# Binder changes against a TTHB210-like domain-containing protein

The target is a TTHB210-like domain-containing protein from Hyphomicrobiales.

Target sequence: MNRQLAAASLLVILTASVVEAQTSPAPSGPPPRGFKRVSDLVKIPRFLPGLGALYVRPETLPVGPFLAYDRRGRRVSTIYMIPVEDIGNRKKFDLAGFAGRNDHVSIYFNEGHPGVEMPHYHVVIWHVNKAGEARVAK

Starting binder: SYWTFRAALQFELFMAPPNVTLELMERFLEEYLEENPDLSPEELKEAKEIFKEDVEEYLKRKAREQ

Predicted complex (target, then binder):
Amino acid sequence: MNRQLAAASLLVILTASVVEAQTSPAPSGPPPRGFKRVSDLVKIPRFLPGLGALYVRPETLPVGPFLAYDRRGRRVSTIYMIPVEDIGNRKKFDLAGFAGRNDHVSIYFNEGHPGVEMPHYHVVIWHVNKAGEARVAK
Amino acid sequence: SYWTFRAALQFELFMAPPNVTLELMERFLEEYLEENPDLSPEELKEAKEIFKEDVEEYLKRKAREQ
Repeated sequence: MNRQLAAASLLVILTASVVEAQTSPAPSGPPPRGFKRVSDLVKIPRFLPGLGALYVRPETLPVGPFLAYDRRGRRVSTIYMIPVEDIGNRKKFDLAGFAGRNDHVSIYFNEGHPGVEMPHYHVVIWHVNKAGEARVAK
Repeated sequence: SYWTFRAALQFELFMAPPNVTLELMERFLEEYLEENPDLSPEELKEAKEIFKEDVEEYLKRKAREQ
């Protein structure tokens, strides 16, 4: 019995999954499906100096990822909220990256804020260099 | 939404990079006021008072964390 049909079926399934699952959103352009603008969820400015225009899938709150865009609509960073308790417990994280450029990472502590009220770290994956980061502050 | 100016200000202070400056927060205030042009004079005065109070407290705390 020839098993070519089973191999072809597996390849088709893998190819379809690979096309949808492997592709990240374009480095610039509209946010991916399911992402909502954070300013539509809470009453904050549409552009936050130093952070950008933020988008999140609500079901991933509080961890994210939060996608940040500059005034030109370019994706400048990806932000994760990592609880201090999880770090203390040596939890492993396997966080999605970005298919475009990953220039540097900033990690800083936060005591808590609306939406993520426990102590945590912001893990900011910058997709632009330091000059580009400085332009988000403007 | 039930978010107030104070909640939005706290959001920026906590979400912003660790190098928050008065200049950065003044730009935040400008963005907020542009997007909320219908504030009454009383609401505007209150927002500016809250801004000064909360930003000063934040910067004092950050200085102590050194």

All structures and binding effects described here are computed rather than measured.

## Trial 1

Q: In the starting binder, the first parent, Glu35 of helix 2 touches target Pro45 and Arg46 and hydrogen-bonds to the Arg46 backbone. Does Glu35Gln improve recognition of the target?

A: No, predicted recognition worsens. Glutamine is similar in size, so the lost negative charge may matter beside the arginine.

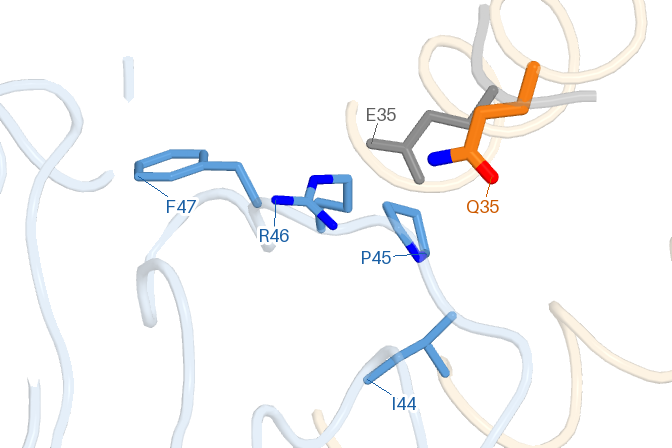
Glu35Gln on the parent's pose near target Pro45 and Arg46, with the old side chain gray, the new one orange and target residues blue. These views use one predicted model apiece and draw its polar contacts as dashes; some don't hold up in repeat predictions, and the text doesn't count them.

## Trial 2

Q: In binder helix 1, Phe14 touches target His113, and Met15 touches target Leu51, Met81, His113 and His122. Their backbones hydrogen-bond to target Asn110 and Tyr108, respectively. Arg27 in helix 2 meets target Pro49. Is the binder worse than the parent after Phe14Asn, Met15Tyr and Arg27Gln?

A: Yes, it is predicted to bind worse. Tyrosine may fit poorly where flexible methionine sits, but the changes cannot be judged separately.

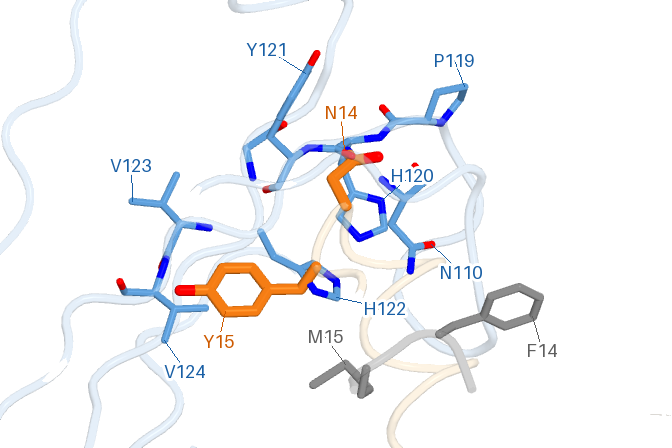
Met15Tyr and Phe14Asn on the parent's pose near target Asn110 and His122.

## Trial 3

Q: Arg61 in binder helix 3 forms a salt bridge with target Glu111. Could you tell me whether Arg61Leu improves affinity?

A: No, computed affinity drops, probably because leucine cannot pair with the glutamate's charge.

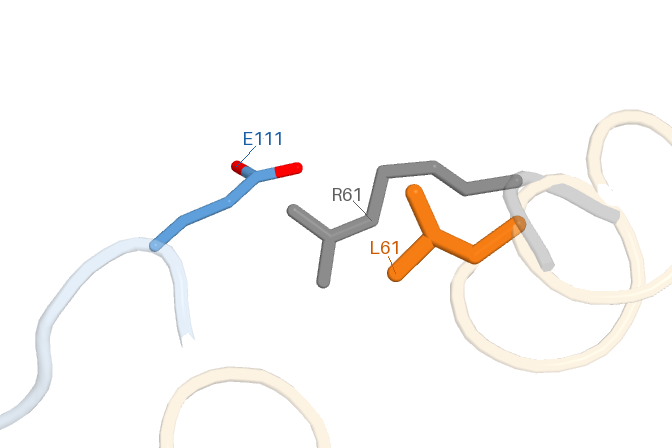
Arg61Leu on the parent's pose near target Glu111.

## Trial 4

Q: Binder Phe11 in helix 1 touches target Ile44 and Leu48, Met15 lies against target Leu51 and Met81, and Leu24 in helix 2 meets target Pro49 and Ala137. Is the variant with Phe11Met, Met15Leu and Leu24Gln a stronger binder?

A: No, it is modelled as weaker. Reshaping nonpolar contacts while adding a polar group may loosen the fit, though no single change can be blamed.

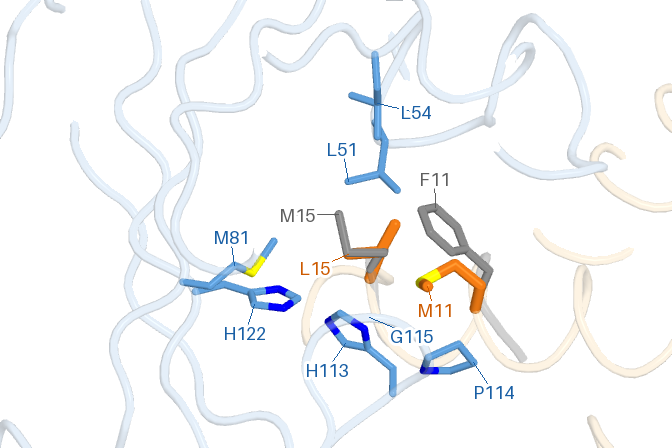
Met15Leu and Phe11Met on the parent's pose near target Leu51, Leu54 and Met81.

## Trial 5

Q: Binder Phe14 rests against target His113, with its backbone hydrogen-bonded to target Asn110. Is the Phe14Gly variant an improvement over the parent?

A: Yes, a large predicted improvement, and it becomes the parent. Gly14 keeps the backbone bond, while binder Gln10, Phe11 and Met15 newly reach target Pro114, Leu54 and Ile79, respectively. Removing the ring probably lets helix 1 settle closer.

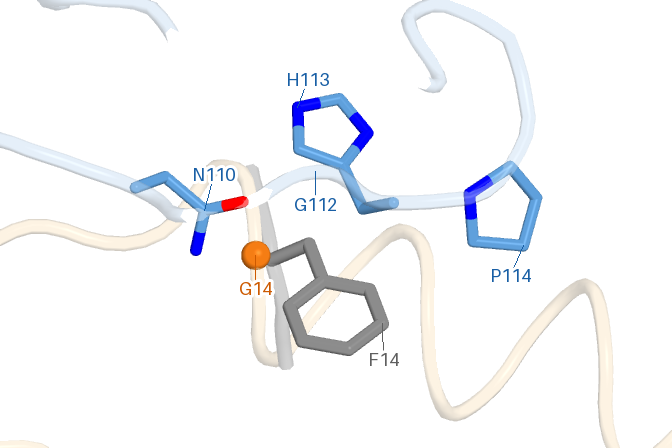
Phe14Gly near target Asn110 and His113.

## Trial 6

Q: Binder Arg27 now touches target Pro49 and Lys138 and hydrogen-bonds to the backbone of target Ala137. After Arg27Met, how well does the binder bind?

A: Far less well, the prediction says. Methionine cannot donate that hydrogen bond, although this alone may not explain the drop.

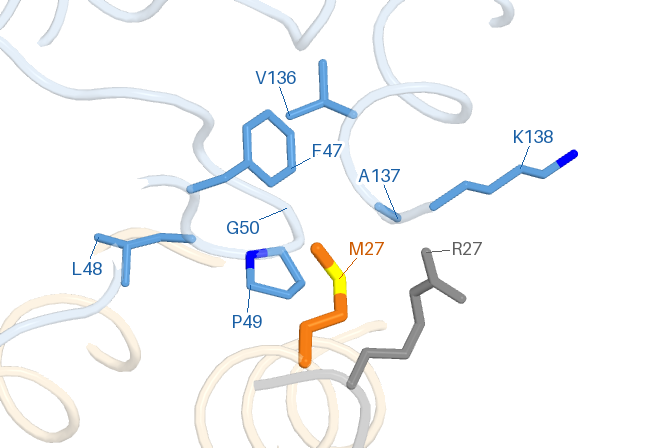
Arg27Met on the parent's pose near target Pro49, Ala137 and Lys138.

## Trial 7

Q: Binder Gly14 meets target Asn110 through a backbone hydrogen bond. Does Gly14Tyr improve recognition?

A: No, predicted recognition worsens greatly. Tyr14 keeps that bond, lies against target Asn110 and adds a backbone bond to target His122. Binder Ala16 and Pro17 also gain contacts. These gains do not explain the result, but a bulky ring may again hinder the seating of helix 1.

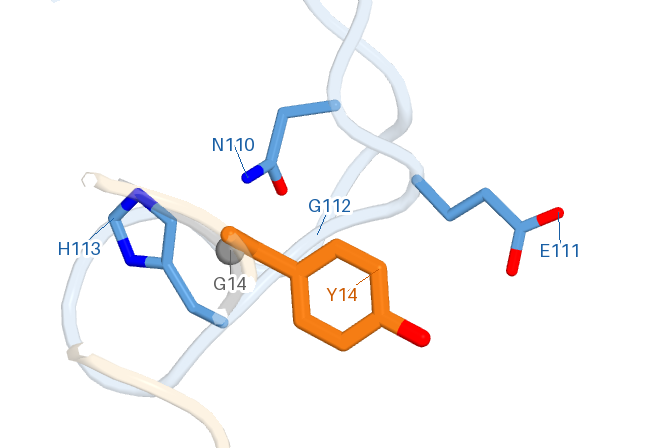
Gly14Tyr near target Asn110 and His113.

## Trial 8

Q: Trp3, in the binder's opening loop, lies against target Val42, Ile44 and Pro114. Is the binder worse than the parent after Trp3Phe?

A: Yes, it is expected to bind far worse. The smaller ring may be unable to span these two target loops.

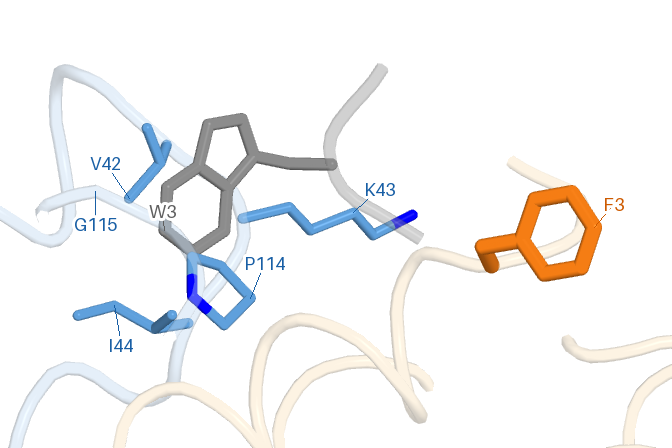
Trp3Phe on the parent's pose near target Val42, Ile44 and Pro114.

## Trial 9

Q: Phe28 in binder helix 2 covers target Pro45, Leu48 and Pro49. Can you say whether Phe28Met improves affinity?

A: No, predicted affinity falls sharply. Aromatic rings stack well against prolines, and methionine probably cannot replace that flat surface.

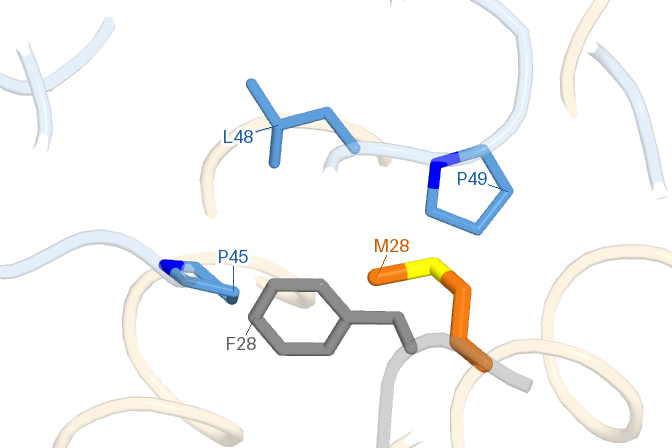
Phe28Met near target Pro45, Leu48 and Pro49.

## Trial 10

Q: Ala8 in binder helix 1 touches target Ile44. Is the Ala8Lys variant a stronger binder?

A: No, it is computed to be much weaker. A long, charged side chain likely suits this close, nonpolar contact poorly.

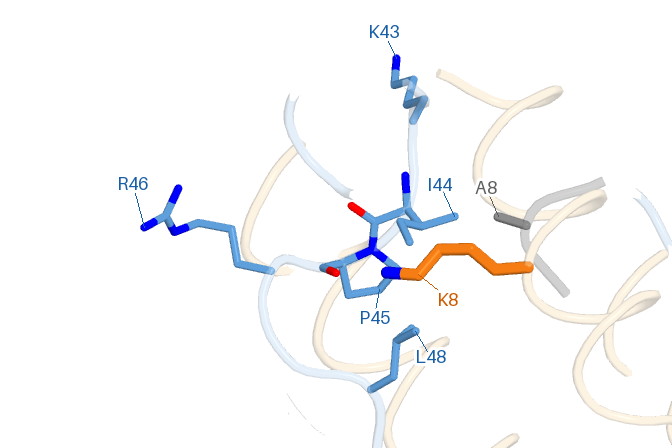
Ala8Lys on the parent's pose near target Lys43 and Ile44.

## Trial 11

Q: Binder Phe11 nestles among target Ile44, Leu48 and Leu54. Is the Phe11Tyr variant an improvement over the parent?

A: No, it is a large predicted step backward. Tyr11 keeps target Ile44 and Leu48 but loses Leu54, perhaps because its hydroxyl is costly to bury among hydrocarbon side chains.

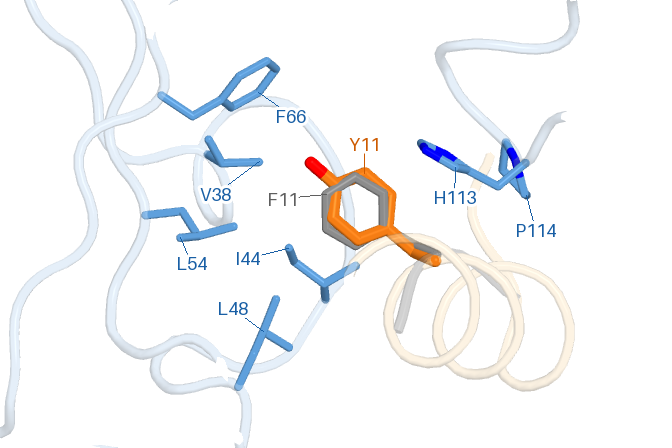
Phe11Tyr near target Ile44, Leu48 and Leu54.

## Trial 12

Q: Asn36, in the loop after binder helix 2, hydrogen-bonds to target Lys43. After Asn36Trp, how well does the binder bind?

A: Much less well, according to the prediction. Tryptophan is bulky and lacks asparagine's hydrogen-bond acceptor, and either could matter.

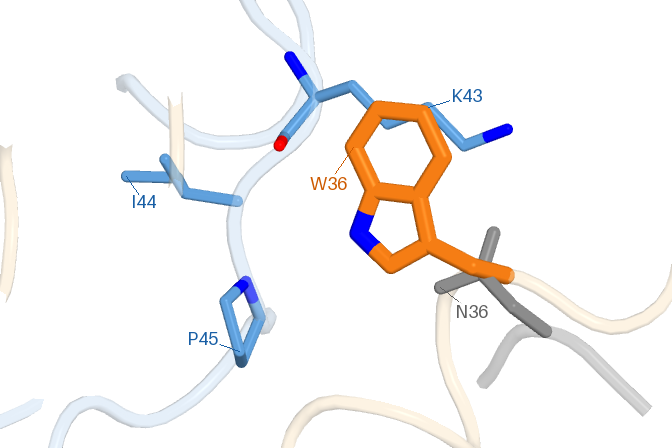
Asn36Trp on the parent's pose near target Lys43.

## Trial 13

Q: The parent retains Asn36 and its bond to target Lys43. Does Asn36Tyr improve recognition?

A: No, modelled recognition is far worse. Together with the tryptophan result, this suggests that the position tolerates large rings poorly.

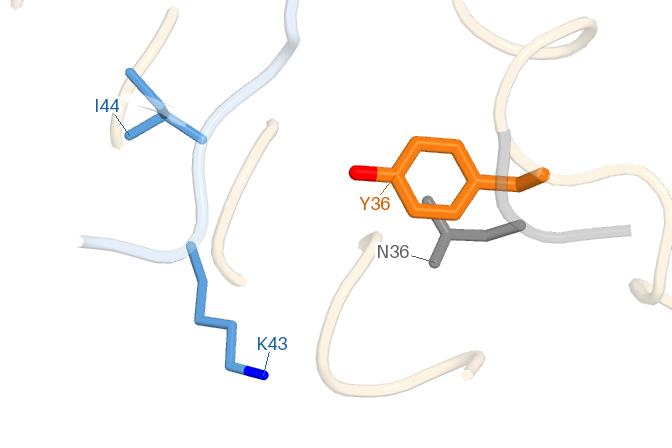
Asn36Tyr near target Lys43 and Ile44.

## Trial 14

Q: Pro17, in the loop after binder helix 1, touches target Tyr108. Is the binder worse than the parent after Pro17Val?

A: Yes, predicted binding is much worse. Proline's rigidity may hold this loop in a shape that fits the target.

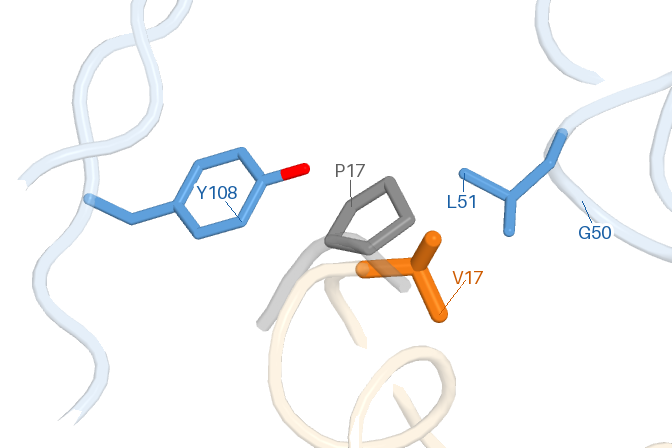
Pro17Val on the parent's pose near target Gly50, Leu51 and Tyr108.

## Trial 15

Q: Binder Met15 reaches target Leu51, Ile79, Met81 and His113, and its backbone bonds to target Tyr108. Could you tell me whether Met15Gly improves affinity?

A: No, computed affinity drops steeply. Removing the side chain presumably leaves a largely hydrophobic pocket empty.

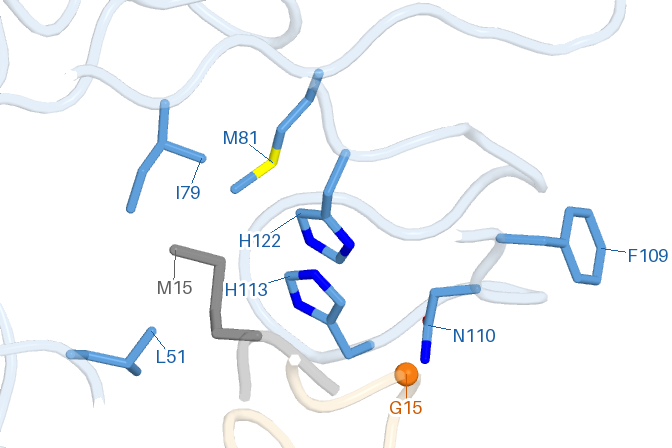
Met15Gly on the parent's pose near target Leu51, Ile79 and Met81.

## Trial 16

Q: Binder Gly14 bonds to target Asn110, Arg27 meets target Pro49, Ala137 and Lys138, and Phe28 covers target Pro45, Leu48 and Pro49. Is the variant with Gly14Ser, Arg27Gln and Phe28Met a stronger binder?

A: No, it is predicted to be far weaker. Phe28Met is very costly alone and could account for this, leaving the other changes' effects unknown.

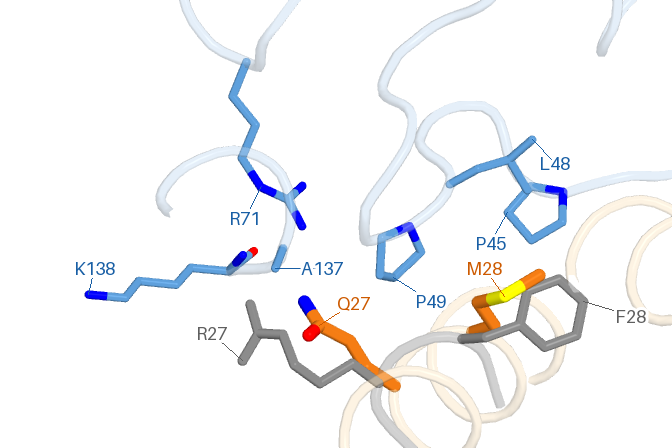
Phe28Met and Arg27Gln on the parent's pose near target Pro45, Pro49 and Ala137.

## Trial 17

Q: Glu12 in binder helix 1 only grazes target Leu48, Pro49 and Leu51. Is the Glu12Tyr variant an improvement over the parent?

A: Yes, a predicted improvement, and it is carried forward. Tyr12 lies against target Leu48 and Pro49 and hydrogen-bonds to the Pro49 backbone. A ring with a hydroxyl probably suits this nonpolar loop and its backbone better than a carboxylate does.

Nearby, binder Phe11 trades target Leu48 for Pro114, and binder Met15 trades target Leu51 for His122. Binder Gly14 gains a backbone bond to target His122, while binder Ala8 leaves target Ile44.

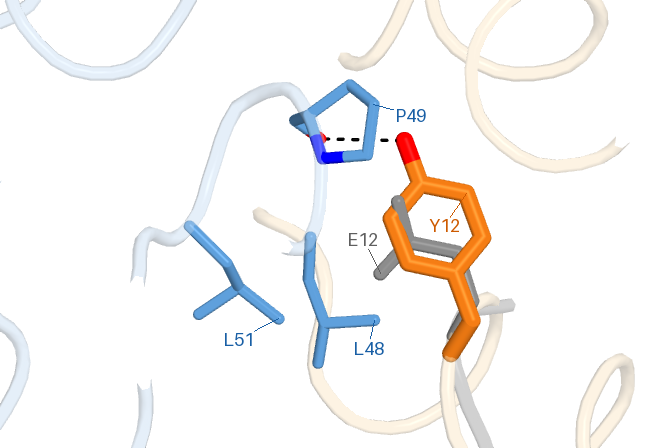
Glu12Tyr near target Leu48, Pro49 and Leu51.

## Trial 18

Q: Glu31 in binder helix 2 touches target Pro45 and forms a salt bridge with target Arg71. After Glu31Asp, how well does the binder bind?

A: It is expected to bind about as well, and the parent stays. The shorter Asp31 still touches target Pro45, but the salt bridge disappears, as does the bond from binder Asn36 to target Lys43. Neither link seems essential here.

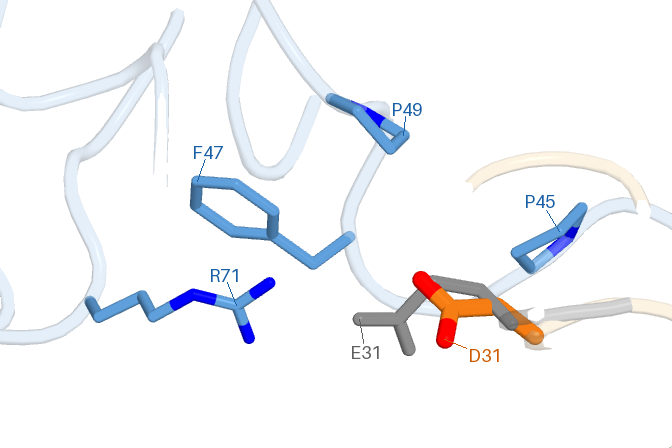
Glu31Asp near target Pro45 and Arg71.

## Trial 19

Q: Binder Ala7 in helix 1 touches target Pro114, Leu24 meets target Pro49 and Ala137, and Arg27 now touches only target Pro49. Do Ala7Asp, Leu24Met and Arg27Gly together improve recognition?

A: Yes, predicted recognition improves, and all three are kept. Asp7 and Met24 retain their predecessors' contacts, while Gly27 hardly reaches target Pro49. Binder Tyr12, Met15 and Pro17 all gain contact with target Leu51. The binder may settle more snugly around that loop, but no change can be credited alone.

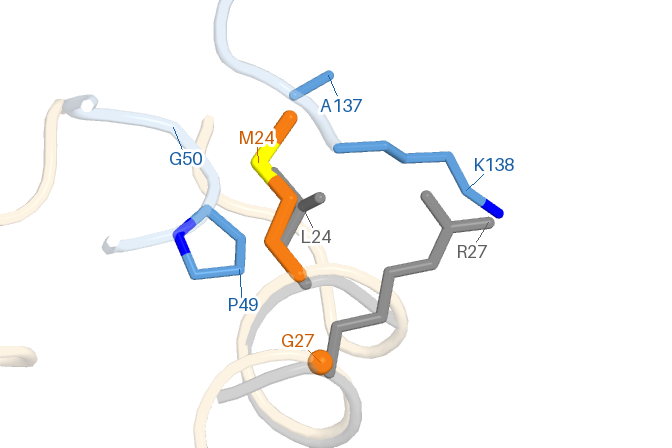
Leu24Met and Arg27Gly near target Pro49 and Ala137.

## What this target wants

The best design comes from trial 19 and is predicted to bind far better than the start. It carries Ala7Asp, Glu12Tyr, Phe14Gly, Leu24Met and Arg27Gly.

Final binder: SYWTFRDALQFYLGMAPPNVTLEMMEGFLEEYLEENPDLSPEELKEAKEIFKEDVEEYLKRKAREQ

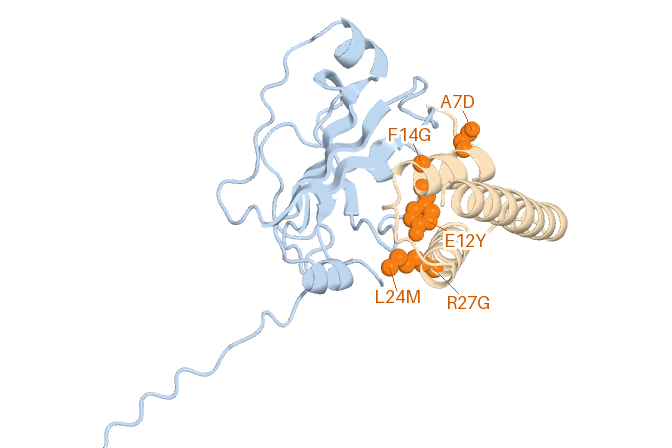
The final complex, with the target pale blue, the binder pale orange and side chains that differ from the start as orange spheres.

The predictions favor a mostly nonpolar binder face against the target's loop from Val42 to Leu51 and the region around His113 and Pro114. On the binder, they favor large rings at Trp3 and Phe28, a ring without a hydroxyl at Phe11, a hydrogen-bonding ring at Tyr12 and a long hydrophobic side chain at Met15. Small Ala8 and Gly14 and rigid Pro17 appear to let these groups fit.

Among the binder's polar residues, the predictions favor keeping Glu35, Asn36 and Arg61, while position 31 accepts either acid. Position 27 seems to depend on context: methionine alone fares badly, yet glycine is accommodated alongside other changes. The predictions argue against bulky rings at binder positions 14 and 36, lysine at 8, and smaller side chains at 3, 15 and 28.